# Side-chain requirements of a nanobody against a LytTR-type domain

A site that mixes hydrophobic and polar groups poses a problem of balance: a binder must cover the nonpolar side chains without burying amides and charges unpaired. The site examined here, on an HTH LytTR-type domain-containing protein from Paenibacillus, combines leucines and isoleucines with polar side chains and accessible backbone. All structures and binding effects described are predicted by computation, and none has been measured.

Target sequence: MLQVSSAAPSRNVYEEFNPKLDAYYFKIGDYGLISFHGRNYTIKKRMSSADKAKLLSDSSFYRLTSNFYVNLDKITHIENQALYFKDKISGDKCIPVSRRTQEQIRRLLIKMNHIAI

Starting nanobody (VHH) sequence: EVQLVESGGGLVQAGESLRLSCAASGSISDFNWVGWYRQPPGKQREGVAAIILGEILDYAESVKGRFAISKANAKNTVYLQMNSLRPEDTAVYYCKVSNLSTSYWGQGTQVTVSS

Here is the predicted structure of the unmutated complex.
Amino acid sequence: MLQVSSAAPSRNVYEEFNPKLDAYYFKIGDYGLISFHGRNYTIKKRMSSADKAKLLSDSSFYRLTSNFYVNLDKITHIENQALYFKDKISGDKCIPVSRRTQEQIRRLLIKMNHIAI
Amino acid sequence: EVQLVESGGGLVQAGESLRLSCAASGSISDFNWVGWYRQPPGKQREGVAAIILGEILDYAESVKGRFAISKANAKNTVYLQMNSLRPEDTAVYYCKVSNLSTSYWGQGTQVTVSS
């Protein structure tokens, strides 16, 4: 009987949370408490100034307001002034935005996905 | 992980048409970019056509008006209709789906256009 070793295991979100890979959006609350909203869960973390700066410098996150950031990598389409997300199960299925914000995000994602010659 | 398998390539004469298909093992609606690249002989891979955010069509200038991209989400399949083929369209054609940080590529299908 032969047993084959598996490849390195997949990341477990409950053991290791990575905002860039796991969060659909986050909100900055009182006293620096950050609420990360995932596919079917919410994780709250208080972050040091250094960790927060690292988070906010990541180009994956677009600032909707001073306290509300959306993960561009999780937006699958934009329709009727709302952002829609990949396989989101709980919480808000879409985020309403202004017409101006809708067009700014559209332009950004088109530019980032544009076919280069 | 998503696997992509292209089909429909082959040898054709200039002016003829081909339709490429790309079958995905998972949901293509999960990606904000789905499309086609090609690699001509001895050249770097270049973009051909894409569907962005599920609805915005983008084409390389050299194929505008001749090629049409489409998809069938229910079949997890992306298509490339290639009309009025020219010898310079000769390349290996690759299907790609992506988000900003994650992408998957097919193995490629050869298209050869003779004069």

Residues are numbered sequentially along each chain, without an antibody numbering scheme. In the starting model, the binder's CDR1 lies against target T76, K86 and N113. CDR2 covers the helical target residues R106, L109 and I110, and CDR3 meets target L72, D73 and M112. Every mutation is in the binder, and each mutant is compared with the reference, the best design up to that point.

## D58F

D58F in CDR2 gives a predicted gain and becomes the reference. The aspartate hydrogen-bonds to target H114 and the I115 backbone, whereas phenylalanine packs against target I110.

The pose also shifts. Binder N32 gains a hydrogen bond to the target L72 backbone, and binder N32 and W33 both reach target L109. Binder W33 loses its bond to the target N113 backbone, while binder I52 and L53 leave target N113 and R106, respectively. Nonpolar contact may suit this patch better than a charge, but that effect cannot be separated from the shift.

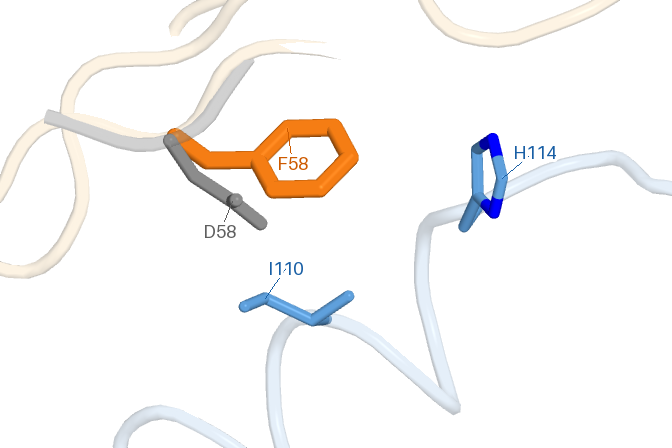
D58F near target I110 and H114, with the old binder laid onto the new pose, the old side chain gray, the new one orange and target residues blue. Here and below, any dashes link polar atoms that lie close in one sampled model; the text follows the consensus of the predictions, so the two can differ.

## I56Y

A predicted gain follows from I56Y in CDR2, and the mutation is carried forward. Isoleucine rests against target Q102 and R106. Tyrosine keeps R106, extends to target I78 and hydrogen-bonds to Q102. A ring with a polar tip is chemically compatible with this mixed surface, although the contacts alone do not establish the cause of the gain.

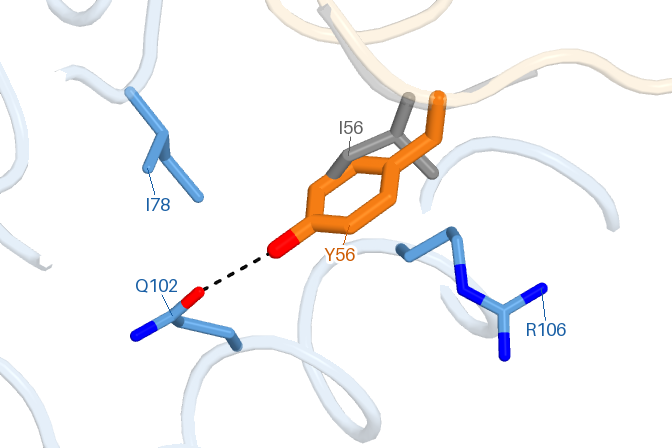
I56Y with target I78, Q102 and R106.

## W33T

W33T in CDR1 produces a large predicted loss and is discarded. Tryptophan covers target L109, I110 and N113, while threonine offers only a hydrogen bond to N113. The pose moves, bringing binder N99 onto target D73 but separating binder N32 from target L109, and binder I52 from target R106 and L109. The small side chain probably leaves too much of the helix uncovered.

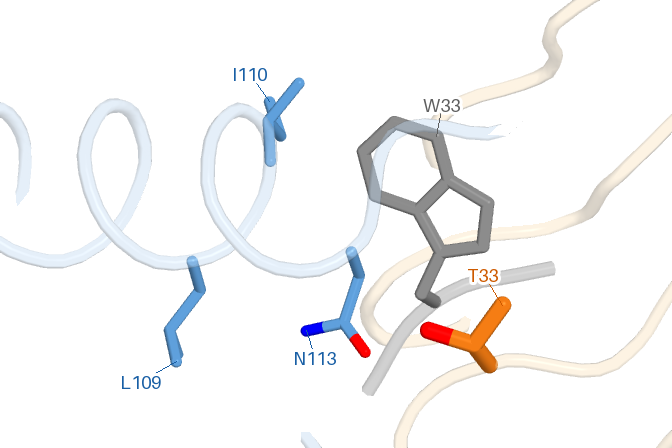
W33T with target L109, I110 and N113.

## L53S

For L53S in CDR2, the predicted loss is large, and the reference stands. Leucine packs among target I75, H77, I78 and L109, and its backbone hydrogen-bonds to that of I78 in the target strand. The serine mutant cannot be placed reliably, which suggests that a small polar group is a poor filling for this largely hydrophobic recess.

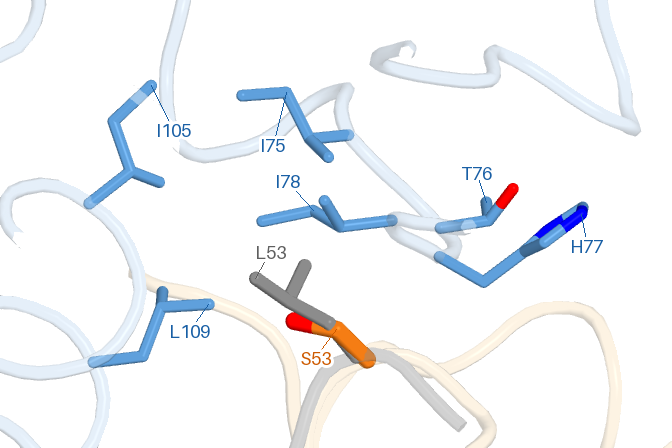
L53S with target I75, T76, H77, I78, I105 and L109.

## L100N

L100N in CDR3 leaves predicted binding essentially unchanged and is not adopted. Leucine contacts target S60, L72, D73 and M112, with a backbone hydrogen bond to D73. Asparagine gives up S60 but retains the other partners and also bonds to D73. The position appears to accept a polar side chain of similar size.

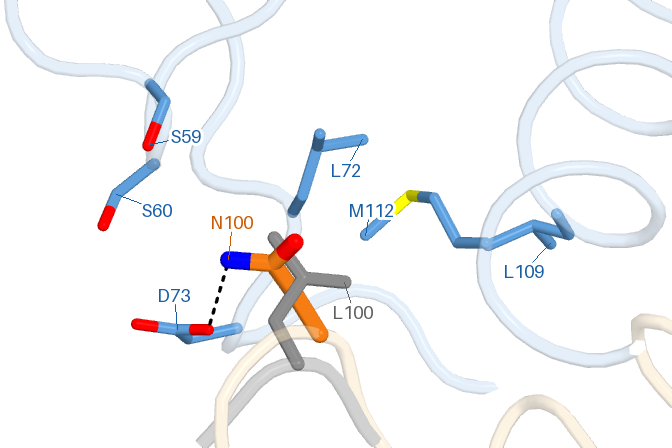
L100N with target S59, S60, L72, D73, L109 and M112.

## L53W

L53W incurs a large predicted loss and is set aside. No dependable model of the complex emerges to replace the fit of leucine between the target strand and L109. Tryptophan is hydrophobic, but its indole is plausibly too bulky for the space.

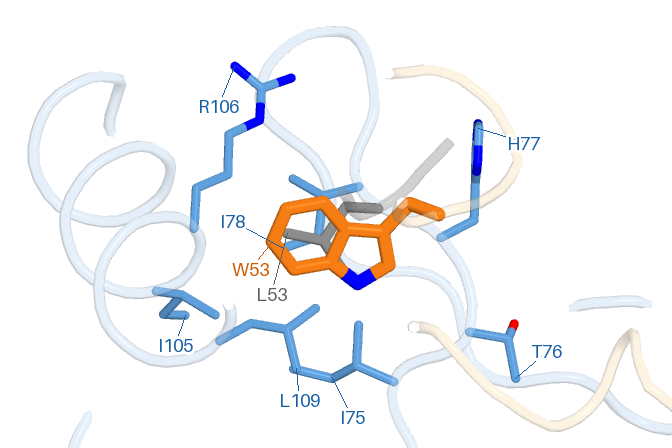
L53W with target I75, T76, H77, I78, I105, R106 and L109.

## I52Y

With I52Y in CDR2, the predicted loss is large, so isoleucine stays. It lies against the target helix at R106, L109 and I110, whereas the position of the tyrosine mutant is uncertain. A long, rigid ring may not fit where the compact aliphatic group does.

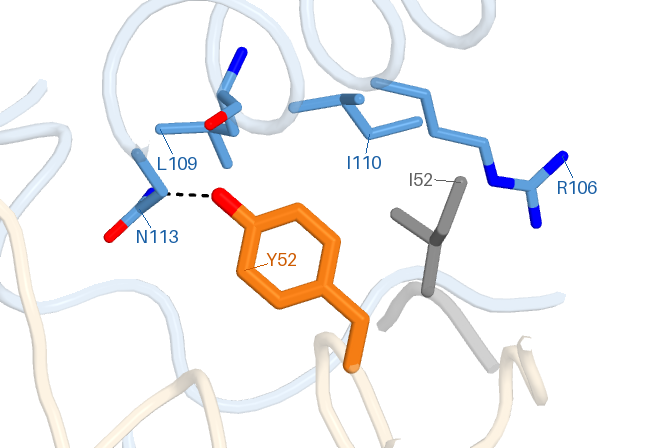
I52Y with target R106, L109, I110 and N113.

## L53A

L53A results in a large predicted loss and is rejected. Alanine preserves the backbone hydrogen bond to target I78 and still touches H77 and I78, but it falls short of I75 and L109. Binder I52 also loses target R106, and binder Y56 loses its bond to target Q102. Backbone pairing thus seems insufficient without a side chain that fills the recess.

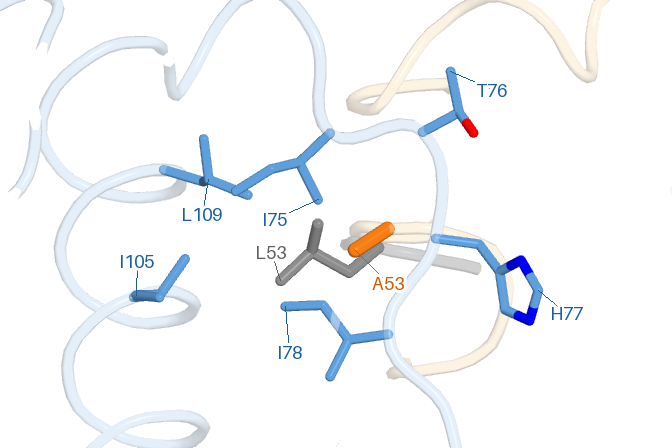
L53A with target I75, T76, H77, I78, I105 and L109.

## F31T

A large predicted loss accompanies F31T in CDR1, and phenylalanine is kept. It only grazes target T76, yet the threonine mutant has no reliable placement. Interface contacts do not explain the result. One possibility is that the ring supports the shape of CDR1.

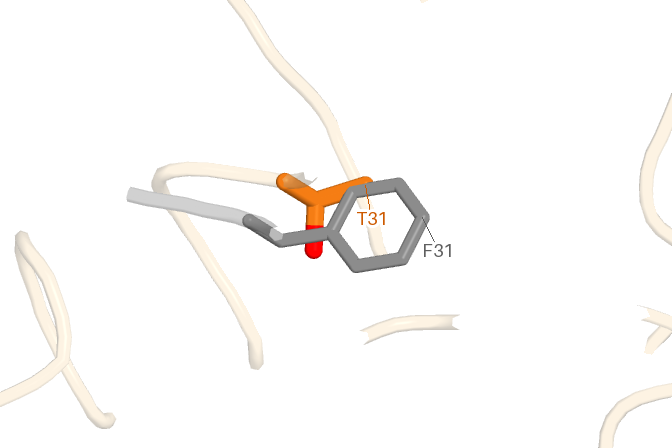
F31T, with no target residue close enough to be drawn.

## L53R

L53R is dropped after a large predicted loss. Leucine's contacts with target I75, H77, I78 and L109 give way to an uncertain binding arrangement. Arginine would bring a long, charged group into mostly nonpolar surroundings near target R106, a likely mismatch in both shape and charge.

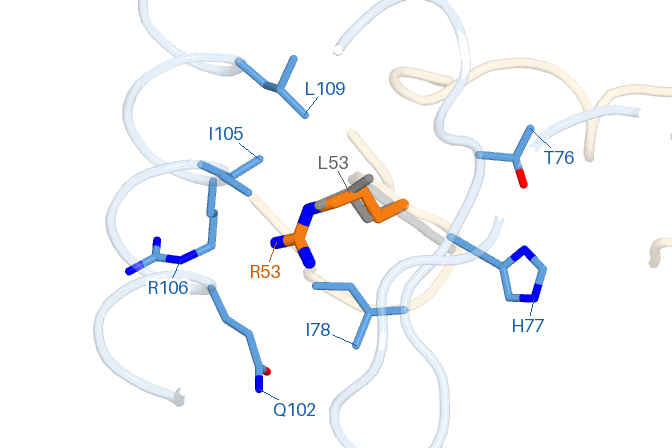
L53R laid onto the earlier design's pose, with target T76, H77, I78, Q102, I105, R106 and L109.

## F31H

F31H is neutral in the prediction, and the reference is unaltered. Like phenylalanine, histidine makes only marginal contact with target T76. Set beside the threonine result, this suggests that a flat ring matters more here than hydrophobicity.

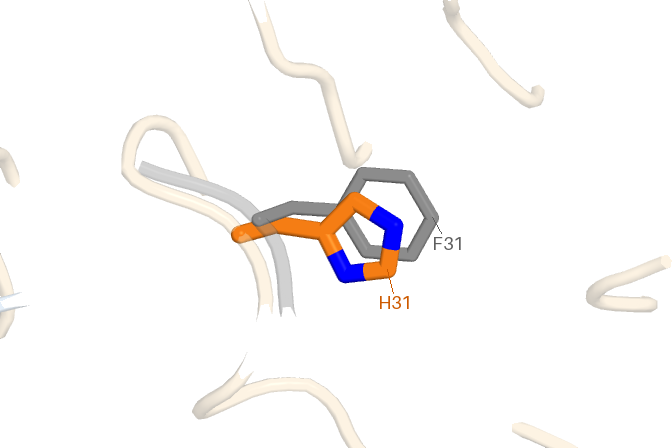
F31H, with no target residue near enough to appear.

## Y56D

Predicted binding holds about level with Y56D, which is not taken forward. Aspartate keeps contact with target R106 but lacks tyrosine's packing on I78 and its bond to Q102. Binder I52 also loses target R106, and binder L53 loses target I75. Proximity to the positive arginine might compensate, although no salt bridge is modelled. The tyrosine contacts appear dispensable.

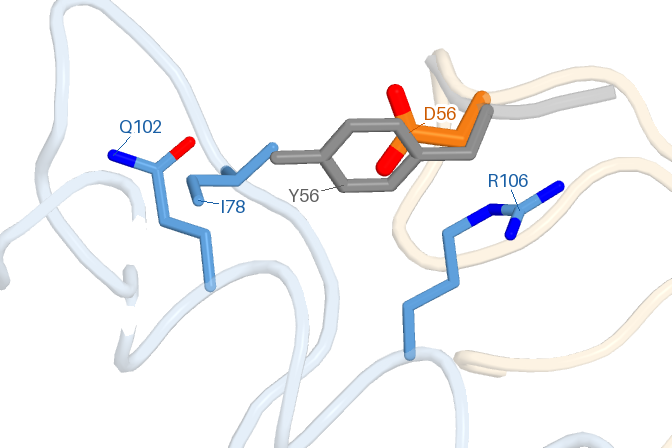
Y56D with target I78, Q102 and R106.

## W33Y

W33Y brings a large predicted loss and is not retained. Tryptophan packs on target L109, I110 and N113, but the tyrosine mutant settles into no trustworthy pose. Aromatic character alone is apparently not enough, and the hydroxyl may lack room or a hydrogen-bonding partner.

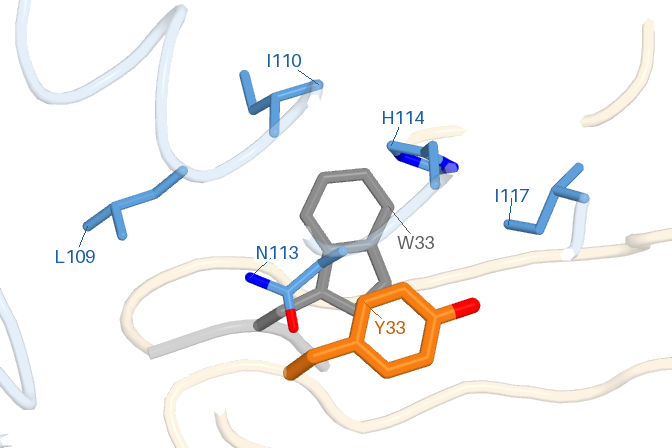
W33Y with target L109, I110, N113, H114 and I117.

## L53F

The prediction for L53F is a large loss, leaving leucine in place. Phenylalanine keeps leucine's packing partners and adds target I105, but the backbone hydrogen bond to I78 disappears. Binder N32 loses target T76 and its bond to the I75 backbone, and binder Y56 loses its bond to target Q102, while binder N99 gains contact with target D73. The ring may wedge the binder away from the strand, at a cost that extra packing does not repay.

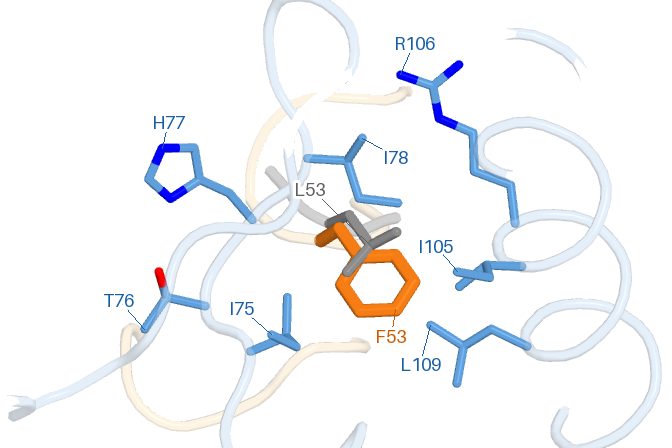
L53F with target I75, T76, H77, I78, I105, R106 and L109.

## W33F

W33F yields a predicted gain and joins D58F and I56Y in the reference. Phenylalanine gives up tryptophan's contacts with target L109 and I110, keeps N113 and picks up I115. Binder A50 now also packs on target I115, and binder F58 reaches target A116.

A smaller, wholly nonpolar ring appears to let the target's C-terminal loop settle against the binder. This reading fits the other mutants, since threonine lacks the ring and tyrosine adds a polar tip.

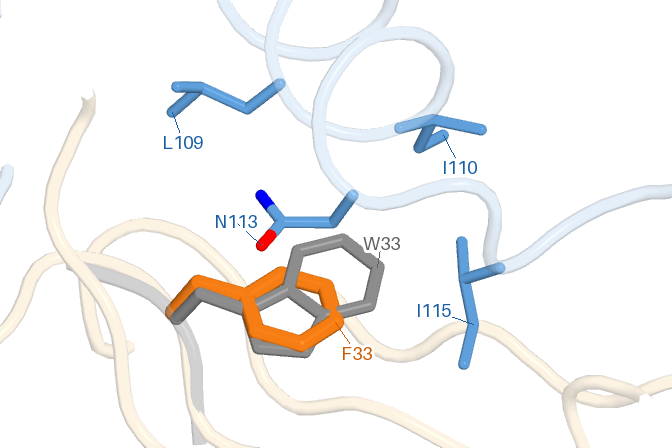
W33F with target L109, I110, N113 and I115.

## K96N

K96N in CDR3 causes a predicted loss, and lysine is retained. Lysine hydrogen-bonds to target N113, which the shorter asparagine scarcely reaches. Binder A50 also loses contact with target I115. The length of lysine probably helps secure this end of the target helix.

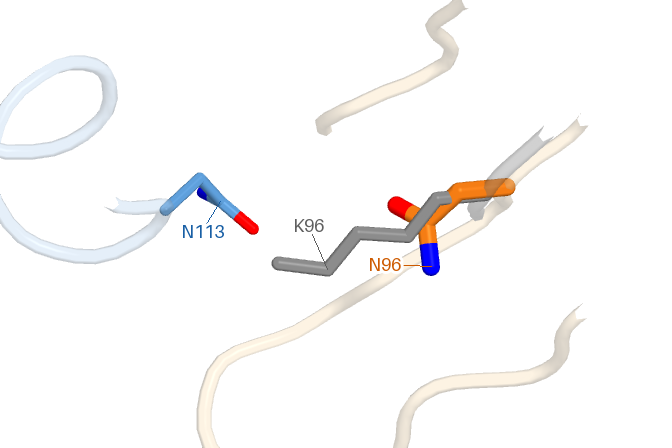
K96N with target N113.

## Y56T

Y56T makes no appreciable difference to predicted binding, so tyrosine remains. Threonine has no persistent target contact, forfeiting I78, Q102 and R106. Binder E55, however, forms a salt bridge with target R106, and binder L53 reaches target I105, which may offset the change. Because aspartate and threonine both roughly match tyrosine, the earlier gain over isoleucine cannot be assigned simply to the ring or its hydrogen bond.

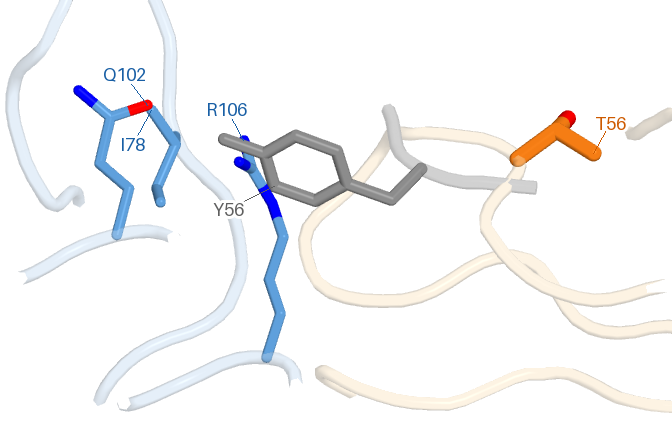
Y56T with target I78, Q102 and R106.

## F31W

Neither gain nor loss is predicted for F31W, and it is not adopted. Tryptophan, like phenylalanine, only brushes target T76, while binder N99 gains contact with target D73. Tolerance of both histidine and tryptophan, but not threonine, is consistent with a structural role for an aromatic ring.

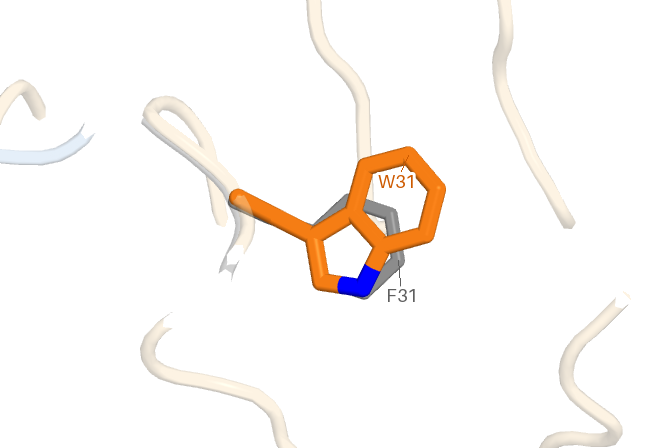
F31W, with no target residue within drawing range.

## D30Y

D30Y in CDR1 has little predicted effect and leaves the reference as it is. Aspartate packs against target K86. Tyrosine keeps that contact and adds packing and a hydrogen bond with target D87. These interactions probably lie at the rim of the site, where competition from water would limit their value.

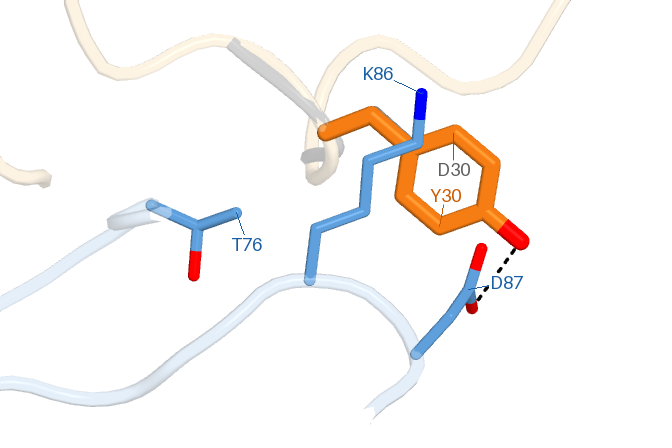
D30Y with target T76, K86 and D87.

## The resulting design

The best design overall is W33F/I56Y/D58F. It shows a large predicted gain over the starting nanobody, and its interface is modelled with confidence.

Final sequence: EVQLVESGGGLVQAGESLRLSCAASGSISDFNFVGWYRQPPGKQREGVAAIILGEYLFYAESVKGRFAISKANAKNTVYLQMNSLRPEDTAVYYCKVSNLSTSYWGQGTQVTVSS

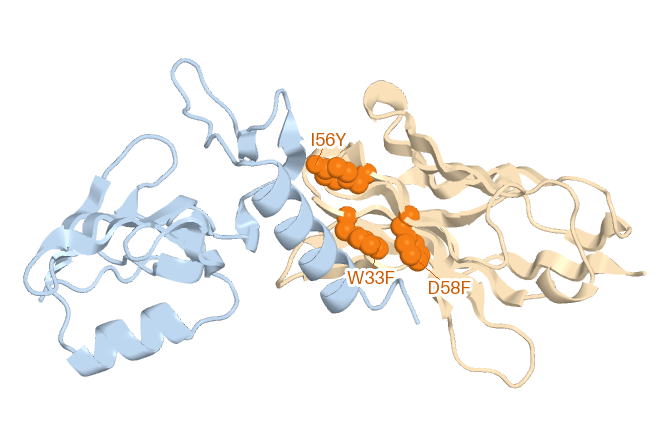
The whole final complex, with the target pale blue, the binder pale orange and the side chains that differ from the start as orange spheres.

## What the target favors

The predictions favor closely fitted nonpolar side chains at the core of the interface. Binder position 53 is best served by leucine, which fills the recess formed by target I75, H77, I78 and L109 while preserving backbone pairing with I78. Isoleucine suits binder position 52 against the target helix. Phenylalanines at binder positions 33 and 58 cover target N113, I115 and A116.

Hydrogen bonds surround this core. Binder K96 is preferred over asparagine for reaching target N113, which also bonds to binder S98 and, through its backbone, to framework Y37. Binder N32 bonds to the target L72 and I75 backbone, and binder L100 and S101 bond to target D73. The roles of N32, Y37, S98 and S101 rest on modelled contacts alone.

Binder position 31 favors an aromatic ring despite minimal target contact. Position 56 accepts tyrosine, aspartate or threonine, with tyrosine preferred to the original isoleucine, and positions 30 and 100 tolerate the substitutions tried. The predictions argue against smaller, bulkier or charged residues at 53, tyrosine at 33 or 52, and threonine at 31 or 33. Added contacts appear to be worth little when they lie at the rim or displace backbone hydrogen bonds along the target strand.